The target is plastocyanin from Lutimaribacter: MLRKTAAAALALGLISGSAYATEHEVAIVAGAFYPEITYVQPGDTVVIYNADDVPRKVFGDTFHFVTPNLHTGEEYTLTVTEGMPNEYFGKSFADDDSGESFGEGVTDAEQIADSDEDGKKMRGVLSFAPPPLDE

The starting binder is a nanobody, numbered sequentially like the target: QVQLQESGGGLVQAGGSLRLSCAASGYVDKIRTMGWYRQAPGKEREFVAAIFGADIIRYADSVKGRFTISRDNAKNTVYLQMNSLKPEDTAVYYCAALLRGDTRSFYWGQGTQVTVSS

Backbone model:
Amino acid sequence: MLRKTAAAALALGLISGSAYATEHEVAIVAGAFYPEITYVQPGDTVVIYNADDVPRKVFGDTFHFVTPNLHTGEEYTLTVTEGMPNEYFGKSFADDDSGESFGEGVTDAEQIADSDEDGKKMRGVLSFAPPPLDE
Amino acid sequence: QVQLQESGGGLVQAGGSLRLSCAASGYVDKIRTMGWYRQAPGKEREFVAAIFGADIIRYADSVKGRFTISRDNAKNTVYLQMNSLKPEDTAVYYCAALLRGDTRSFYWGQGTQVTVSS
């Protein structure tokens, strides 16, 4: 597949040919991830960027990844692997707090995540399910 | 560098409406996010609303249903329509922009005062 064919490429017998890794974006805005659910396959990448003025770390449910403290406009690229835990979380830090001891002694990543006023955790989901049609 | 010019602030009675504008110039093709923050005297600056990506919109809970953010891409301008204004909405309102590739800071406008009298 040497060129991107617009909607006219109805060649069902022509697989999109190559197993291209997809790059997904996830924004942090006002203490939440957008989109909340990202539909992924192994080999994809997810770029998580902070569009907020509060520095944050992002970390997987089993701490299978932990970002640096992401200041405004900073980003982290996560490579999706087969069997990767689905959930990830965010936690805020002050501008002068590096979070150097972050995660020490913690056995439940969700417990240390930021919460909104209703107690809803700052949570994102990587879903290996097929994405909804027409979306 | 990007420049942000705010307008539309003023004094209004409770229950009234105002429309803020923020016109962006310079590097506008790099803008990833635009939005509004506000700061009342003696308080920390707080998020109000943002628009990003393909018109994905986020509001602070305190303004949901009363404020509407919109964008005119031809004019590189973001609007904040503020309805049903309350005295607690009194603040300096700042336009903020985040450019792809720039880090550690939003670009900020000069701010525009909104005062809601009871």

All structures and outcomes here are computational predictions, and none has been measured in an assay.

## Variant 1

The binder edits R58L, L98S, R100Y and D102R give a predicted loss. Neither this variant nor the starting design docks convincingly, so contacts cannot explain the difference.

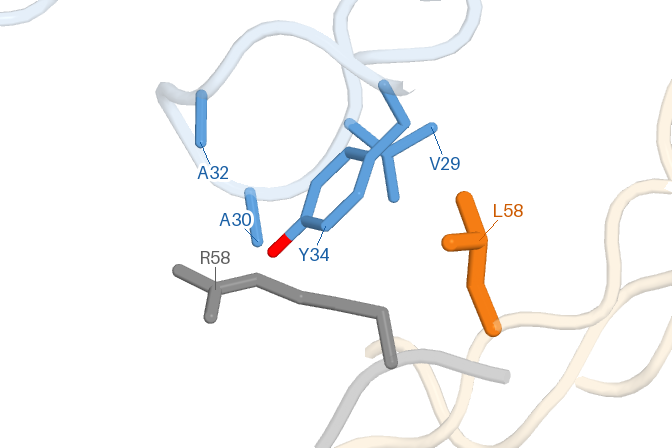
R58L near target V29, A30 and Y34, with old side chains in gray, new ones in orange and target residues in blue. Only one of the repeated predictions is pictured each time, with dashes for its possible hydrogen bonds; some don't hold up in repeat predictions, and the text doesn't count them.

## Variant 2

With F52Y in CDR2 and F106V in CDR3, predicted affinity falls. The placement is again too uncertain to interpret.

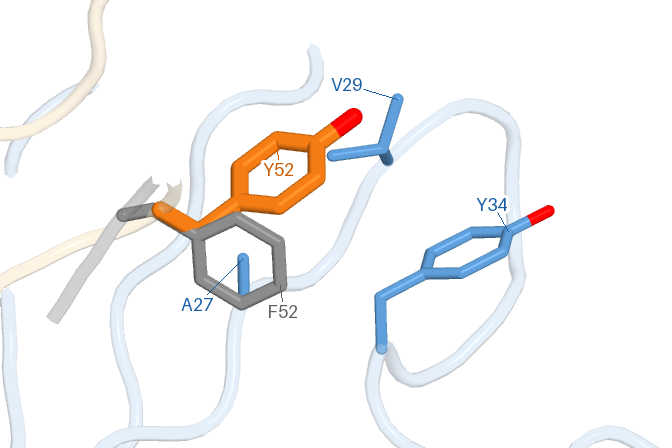
F52Y near target A27, V29 and Y34, with the parent overlaid on the variant's pose.

## Variant 3

Combining T33L, R58N, L98I and S105R brings a predicted loss, still without a reliable pose. The starting design remains the parent.

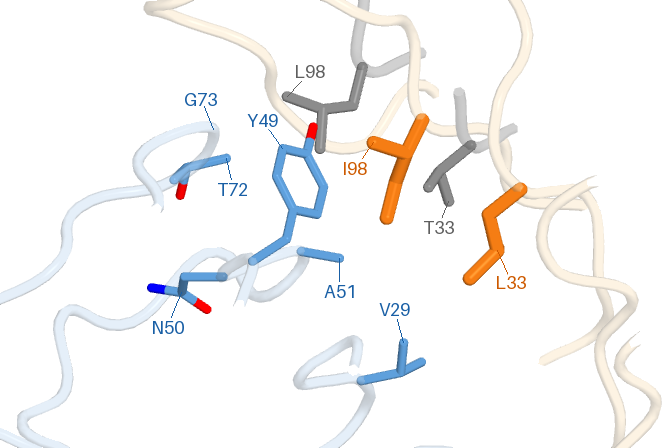
L98I and T33L near target Y49, A51 and G73.

## Variant 4

A54N, R58V, R104K and F106L yield a predicted gain, and a credible pose emerges. In CDR2, V58 rests against target Y34 and N54 grazes target E25. In CDR3, K104 forms a salt bridge with target E74 and L106 packs against target T72. Valine may suit the aromatic ring better than a long, charged arginine, though no edit is isolated. This variant becomes the parent.

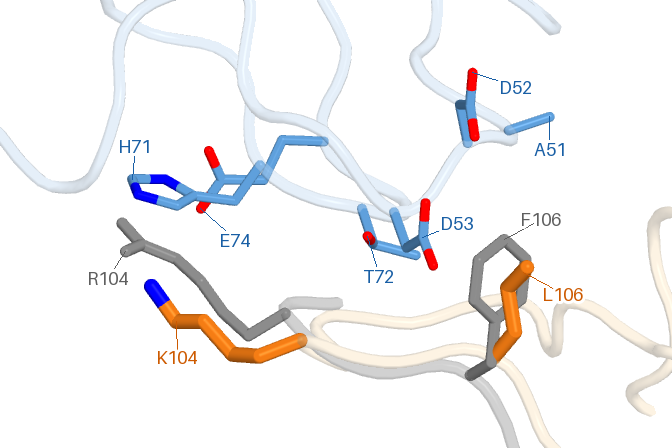
F106L and R104K near target T72 and E74.

## Variant 5

V58T, L98Q, G101P and T103V cause a large predicted loss, and the pose becomes unreliable. The parent's V58 meets target Y34, and its L98 lies against target Y49, A51, T72 and G73. Making both more polar probably weakens this packing. Binder G101 and T103 had only glancing contacts, although proline could also distort the loop.

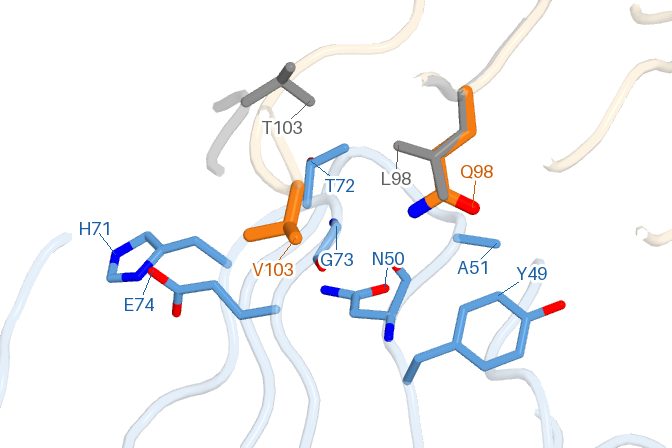
L98Q and T103V near target Y49, A51 and T72, overlaid on the parent's pose.

## Variant 6

After F52P, V58F and T103Y, predicted affinity falls sharply and no dependable pose remains. Proline removes the ring that covered target A27, V29 and Y34, while phenylalanine at binder position 58 may be too bulky beside that same tyrosine.

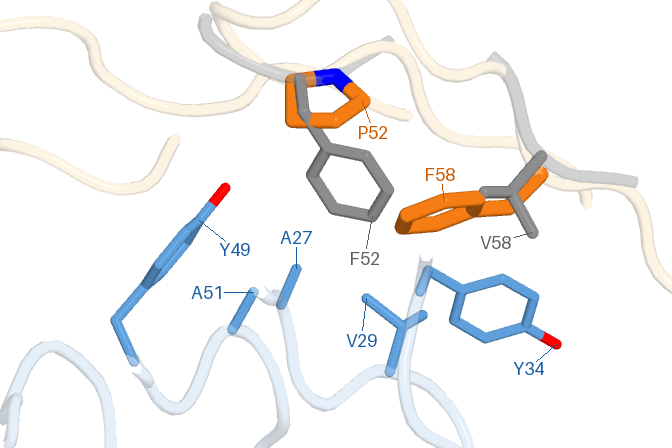
F52P and V58F near target A27, V29 and Y34.

## Variant 7

F52L, G53R and L98I produce a large predicted gain, and the pose shifts. Where G53 had no steady contact, R53 packs against target E25 and forms a salt bridge with it. L52 keeps target A27 and Y34 but releases V29; I98 keeps target Y49, A51 and G73 but releases T72.

Elsewhere, binder R32 now packs against target E25, T33 hydrogen-bonds to target Y49, and Y37 bonds to the target's A51 backbone. Binder R45 loses its salt bridge to target D53. The new charge pair is a plausible contributor, but the credit belongs to the combination, which becomes the parent.

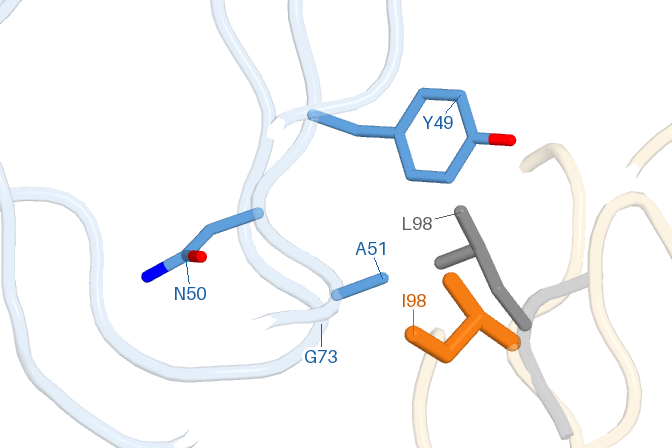
L98I near target Y49, A51 and G73, with the parent overlaid on the variant's pose.

## Variant 8

Predicted affinity drops steeply with R32H and R53V. In CDR1, H32 still packs against target E25 and Y49 and hydrogen-bonds to E25, but arginine's salt bridges to target E25 and E75 are gone. V53 loses E25 altogether. The pose moves, breaking hydrogen bonds from binder T33, Y37 and F47. This acidic patch appears to favor long, positive side chains.

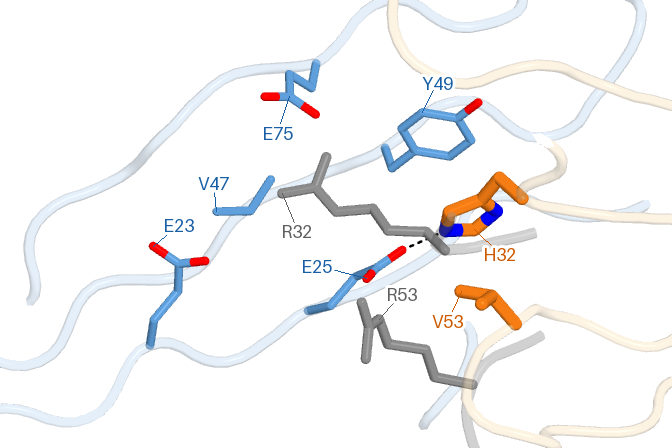
R32H and R53V near target E23, E25 and E75.

## Variant 9

The set R32T, L52G, R53K and R100Q gives a large predicted loss, with no trustworthy pose. The parent's three arginines bridged to target E23, E25 and E75, and only position 53 stays positive. Glycine also gives up L52's packing against target A27 and Y34, so charge and packing may both matter.

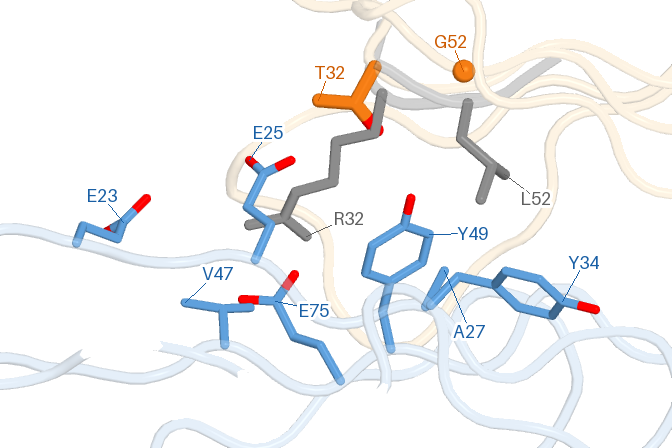
R32T and L52G near target E25, Y34 and E75, overlaid on the parent's pose.

## Variant 10

I98P and L99V lead to a large predicted loss and uncertain docking. Binder L99 had no steady contact, so the likelier cause is proline, which replaces I98's packing against target Y49, A51 and G73 and constrains the backbone.

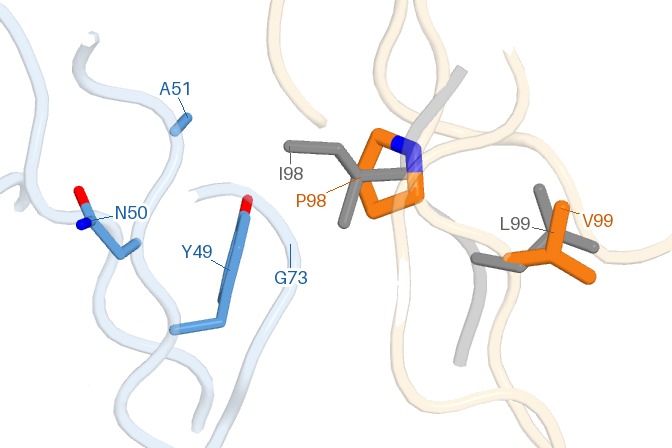
I98P and L99V near target Y49, A51 and G73, overlaid on the parent's pose.

## Variant 11

With R53Y, L99Y and R100N, predicted affinity falls a long way. Y53 packs against target E25 and Y49 and hydrogen-bonds to the E25 backbone, but cannot form a salt bridge. N100 only brushes target E75, whereas R100 bridged to target E23 and E25. Position 99 still makes no steady contact, and binder F47 loses target D53. Neutral contacts seem a poor substitute for the charge pairs.

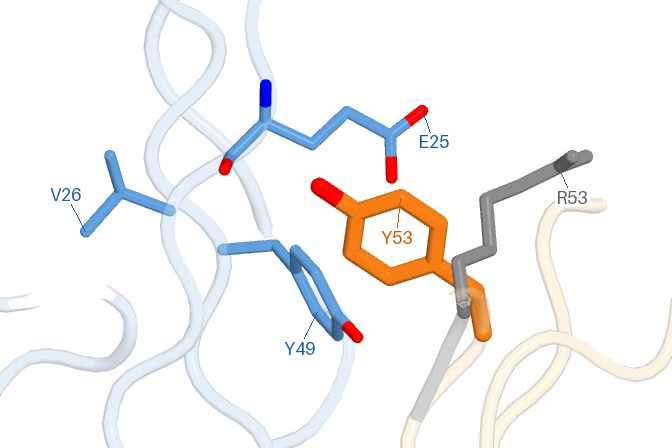
R53Y near target E25 and Y49.

## Variant 12

V58E and I98M bring a large predicted loss, leaving no convincing pose. Glutamate puts a charge where valine met target V29 and Y34, probably a poor match. Flexible methionine may also fit against target Y49 and A51 less well than isoleucine.

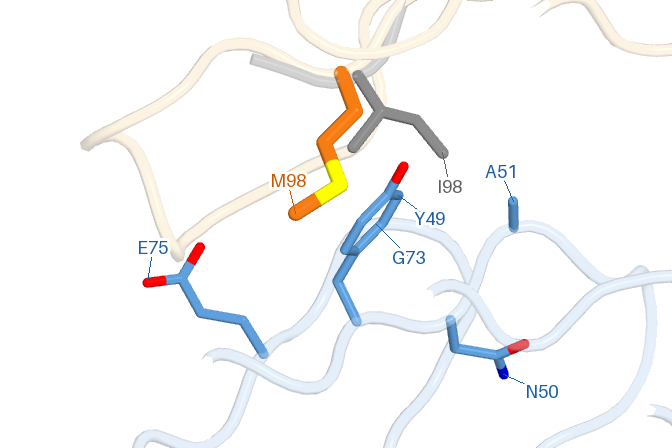
I98M near target Y49, A51 and G73, overlaid on the parent's pose.

## Variant 13

Pairing R53G with V58N lowers predicted affinity greatly, and the placement becomes doubtful. The first edit removes a salt bridge to target E25; the second sets a polar amide where valine packed against target V29 and Y34. Either could be responsible.

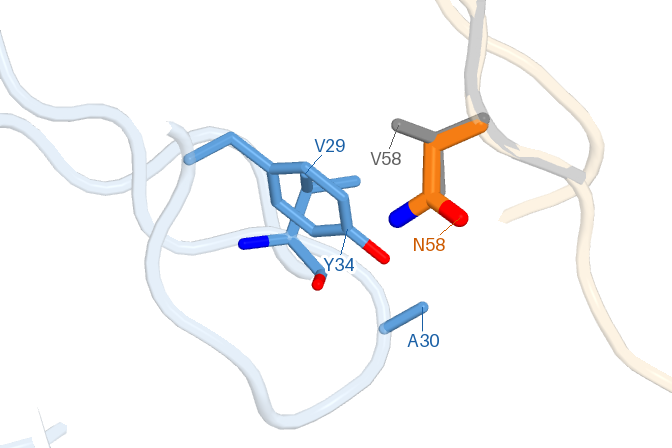
V58N near target V29 and Y34, overlaid on the parent's pose.

## Variant 14

R32S, L52F and I98A also give a large predicted loss without a reliable pose. Serine forfeits the salt bridges to target E25 and E75, and alanine offers little surface to target Y49, A51 and G73. F52 packed well enough in an earlier parent, making it a less obvious cause.

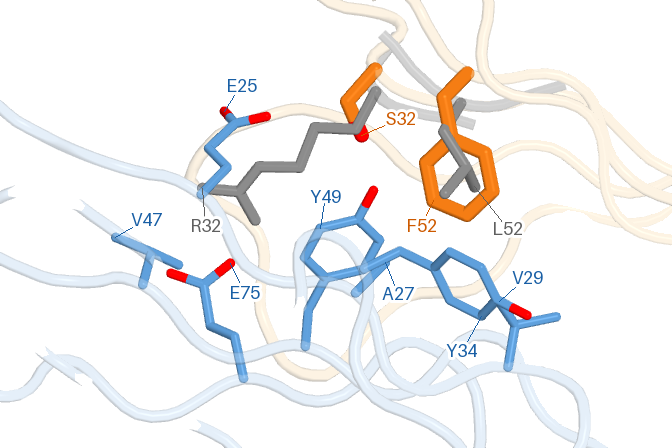
R32S and L52F near target E25, Y34 and E75, overlaid on the parent's pose.

## Variant 15

For T33G, I56P, Y59S and L106V, the result is a large predicted loss. G33 loses the hydrogen bond to target Y49, P56 loses a light touch on target Y34, and V106 only grazes target T72 and G73, where leucine packed against T72. Position 59 still brushes target A30. Binder S105 gains packing and a hydrogen bond at target G73, apparently too little to compensate.

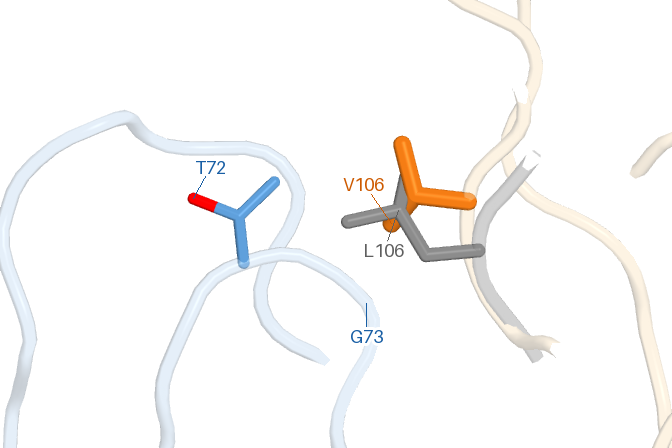
L106V near target T72 and G73.

## Variant 16

T33S, L99V and G101R leave predicted affinity essentially unchanged. S33 packs against target Y49 in place of threonine's hydrogen bond, V99 stays out of contact, and R101 packs against target E75, which glycine only skimmed. Binder I56 settles against target Y34, and S105 bonds to the target's G73 backbone. These contacts bring no net benefit, so the parent stays.

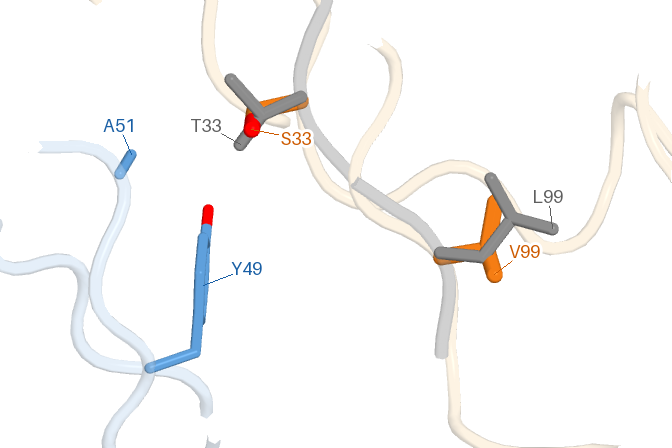
T33S and L99V near target Y49 and A51.

## Variant 17

Under T33S, V58N and S105P, predicted affinity falls sharply. S33 barely reaches target A51, and P105 packs against target G73. N58 keeps target V29 but loses Y34, as does binder L52, although I56 gains it. T33S was tolerated in variant 16, so suspicion falls on the polar residue at 58 or the proline.

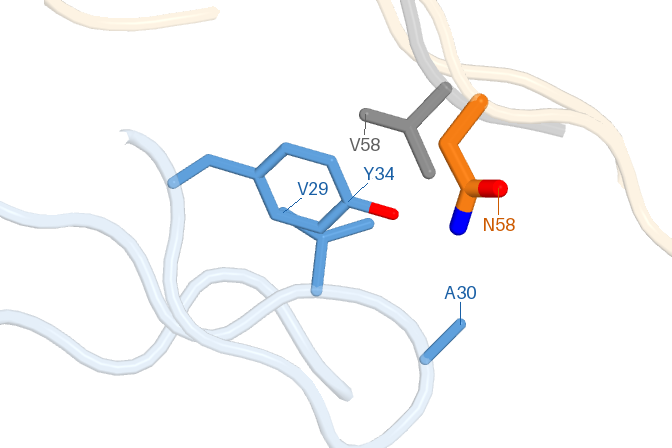
V58N near target V29 and Y34.

## Variant 18

The CDR1 edits T33S and M34I give a predicted gain. S33 trades the hydrogen bond to target Y49 for packing, and binder S105 bonds to the target's G73 backbone. Both changes also occur in variant 16 without a gain, so contacts do not explain this result. Like methionine, I34 has no steady target contact; it may help by supporting the loop. Both edits are kept.

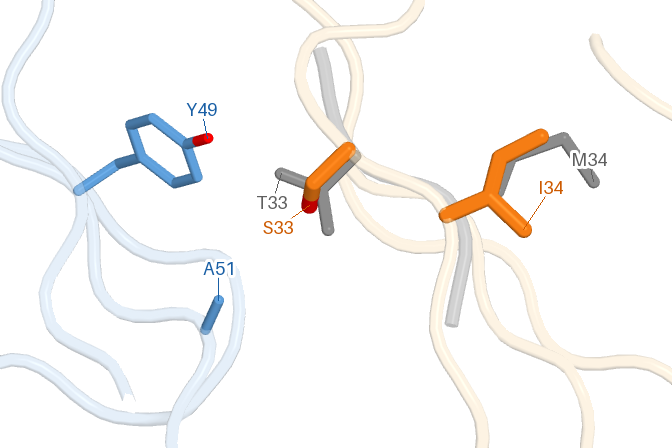
T33S and M34I near target Y49 and A51.

Variant 18 is the best design overall, combining the edits of variants 4, 7 and 18: QVQLQESGGGLVQAGGSLRLSCAASGYVDKIRSIGWYRQAPGKEREFVAAILRNDIIVYADSVKGRFTISRDNAKNTVYLQMNSLKPEDTAVYYCAAILRGDTKSLYWGQGTQVTVSS

Its predicted gain over the start is large, and its modelled interface is moderately confident.

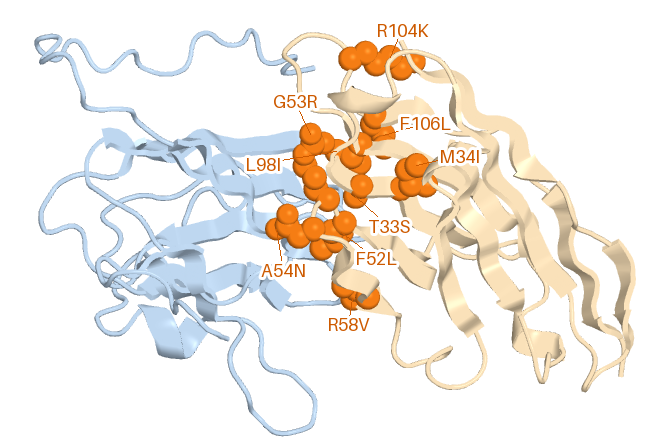
The final complex, with the target in pale blue, the binder in pale orange and side chains that differ from the start as orange spheres.

## What the target favors

The predictions favor positive side chains facing the target's acidic patch. Binder R32 bridges to target E25 and E75, and R53 packs against E25. The salt bridges from R53 and R100 are absent from the final model, although every variant that removed any of these three arginines showed a predicted loss.

They also favor moderately sized aliphatic residues: binder L52, I56 and V58 around target A27, V29 and Y34; I98 against target Y49, A51 and G73; and L106 against target T72. Small, polar S33 fits beside target Y49. Binder S105 and framework Y37 hydrogen-bond to the target backbone, while framework F47 packs against target V29 and D53. Binder E44 remains close to the like charge of target D95, a possible liability.

The predictions argue against losing the positive charges, placing polar or bulky residues at binder position 58, shrinking position 98, or adding prolines to the contact loops. Because the edits always came in groups, these preferences remain inferences.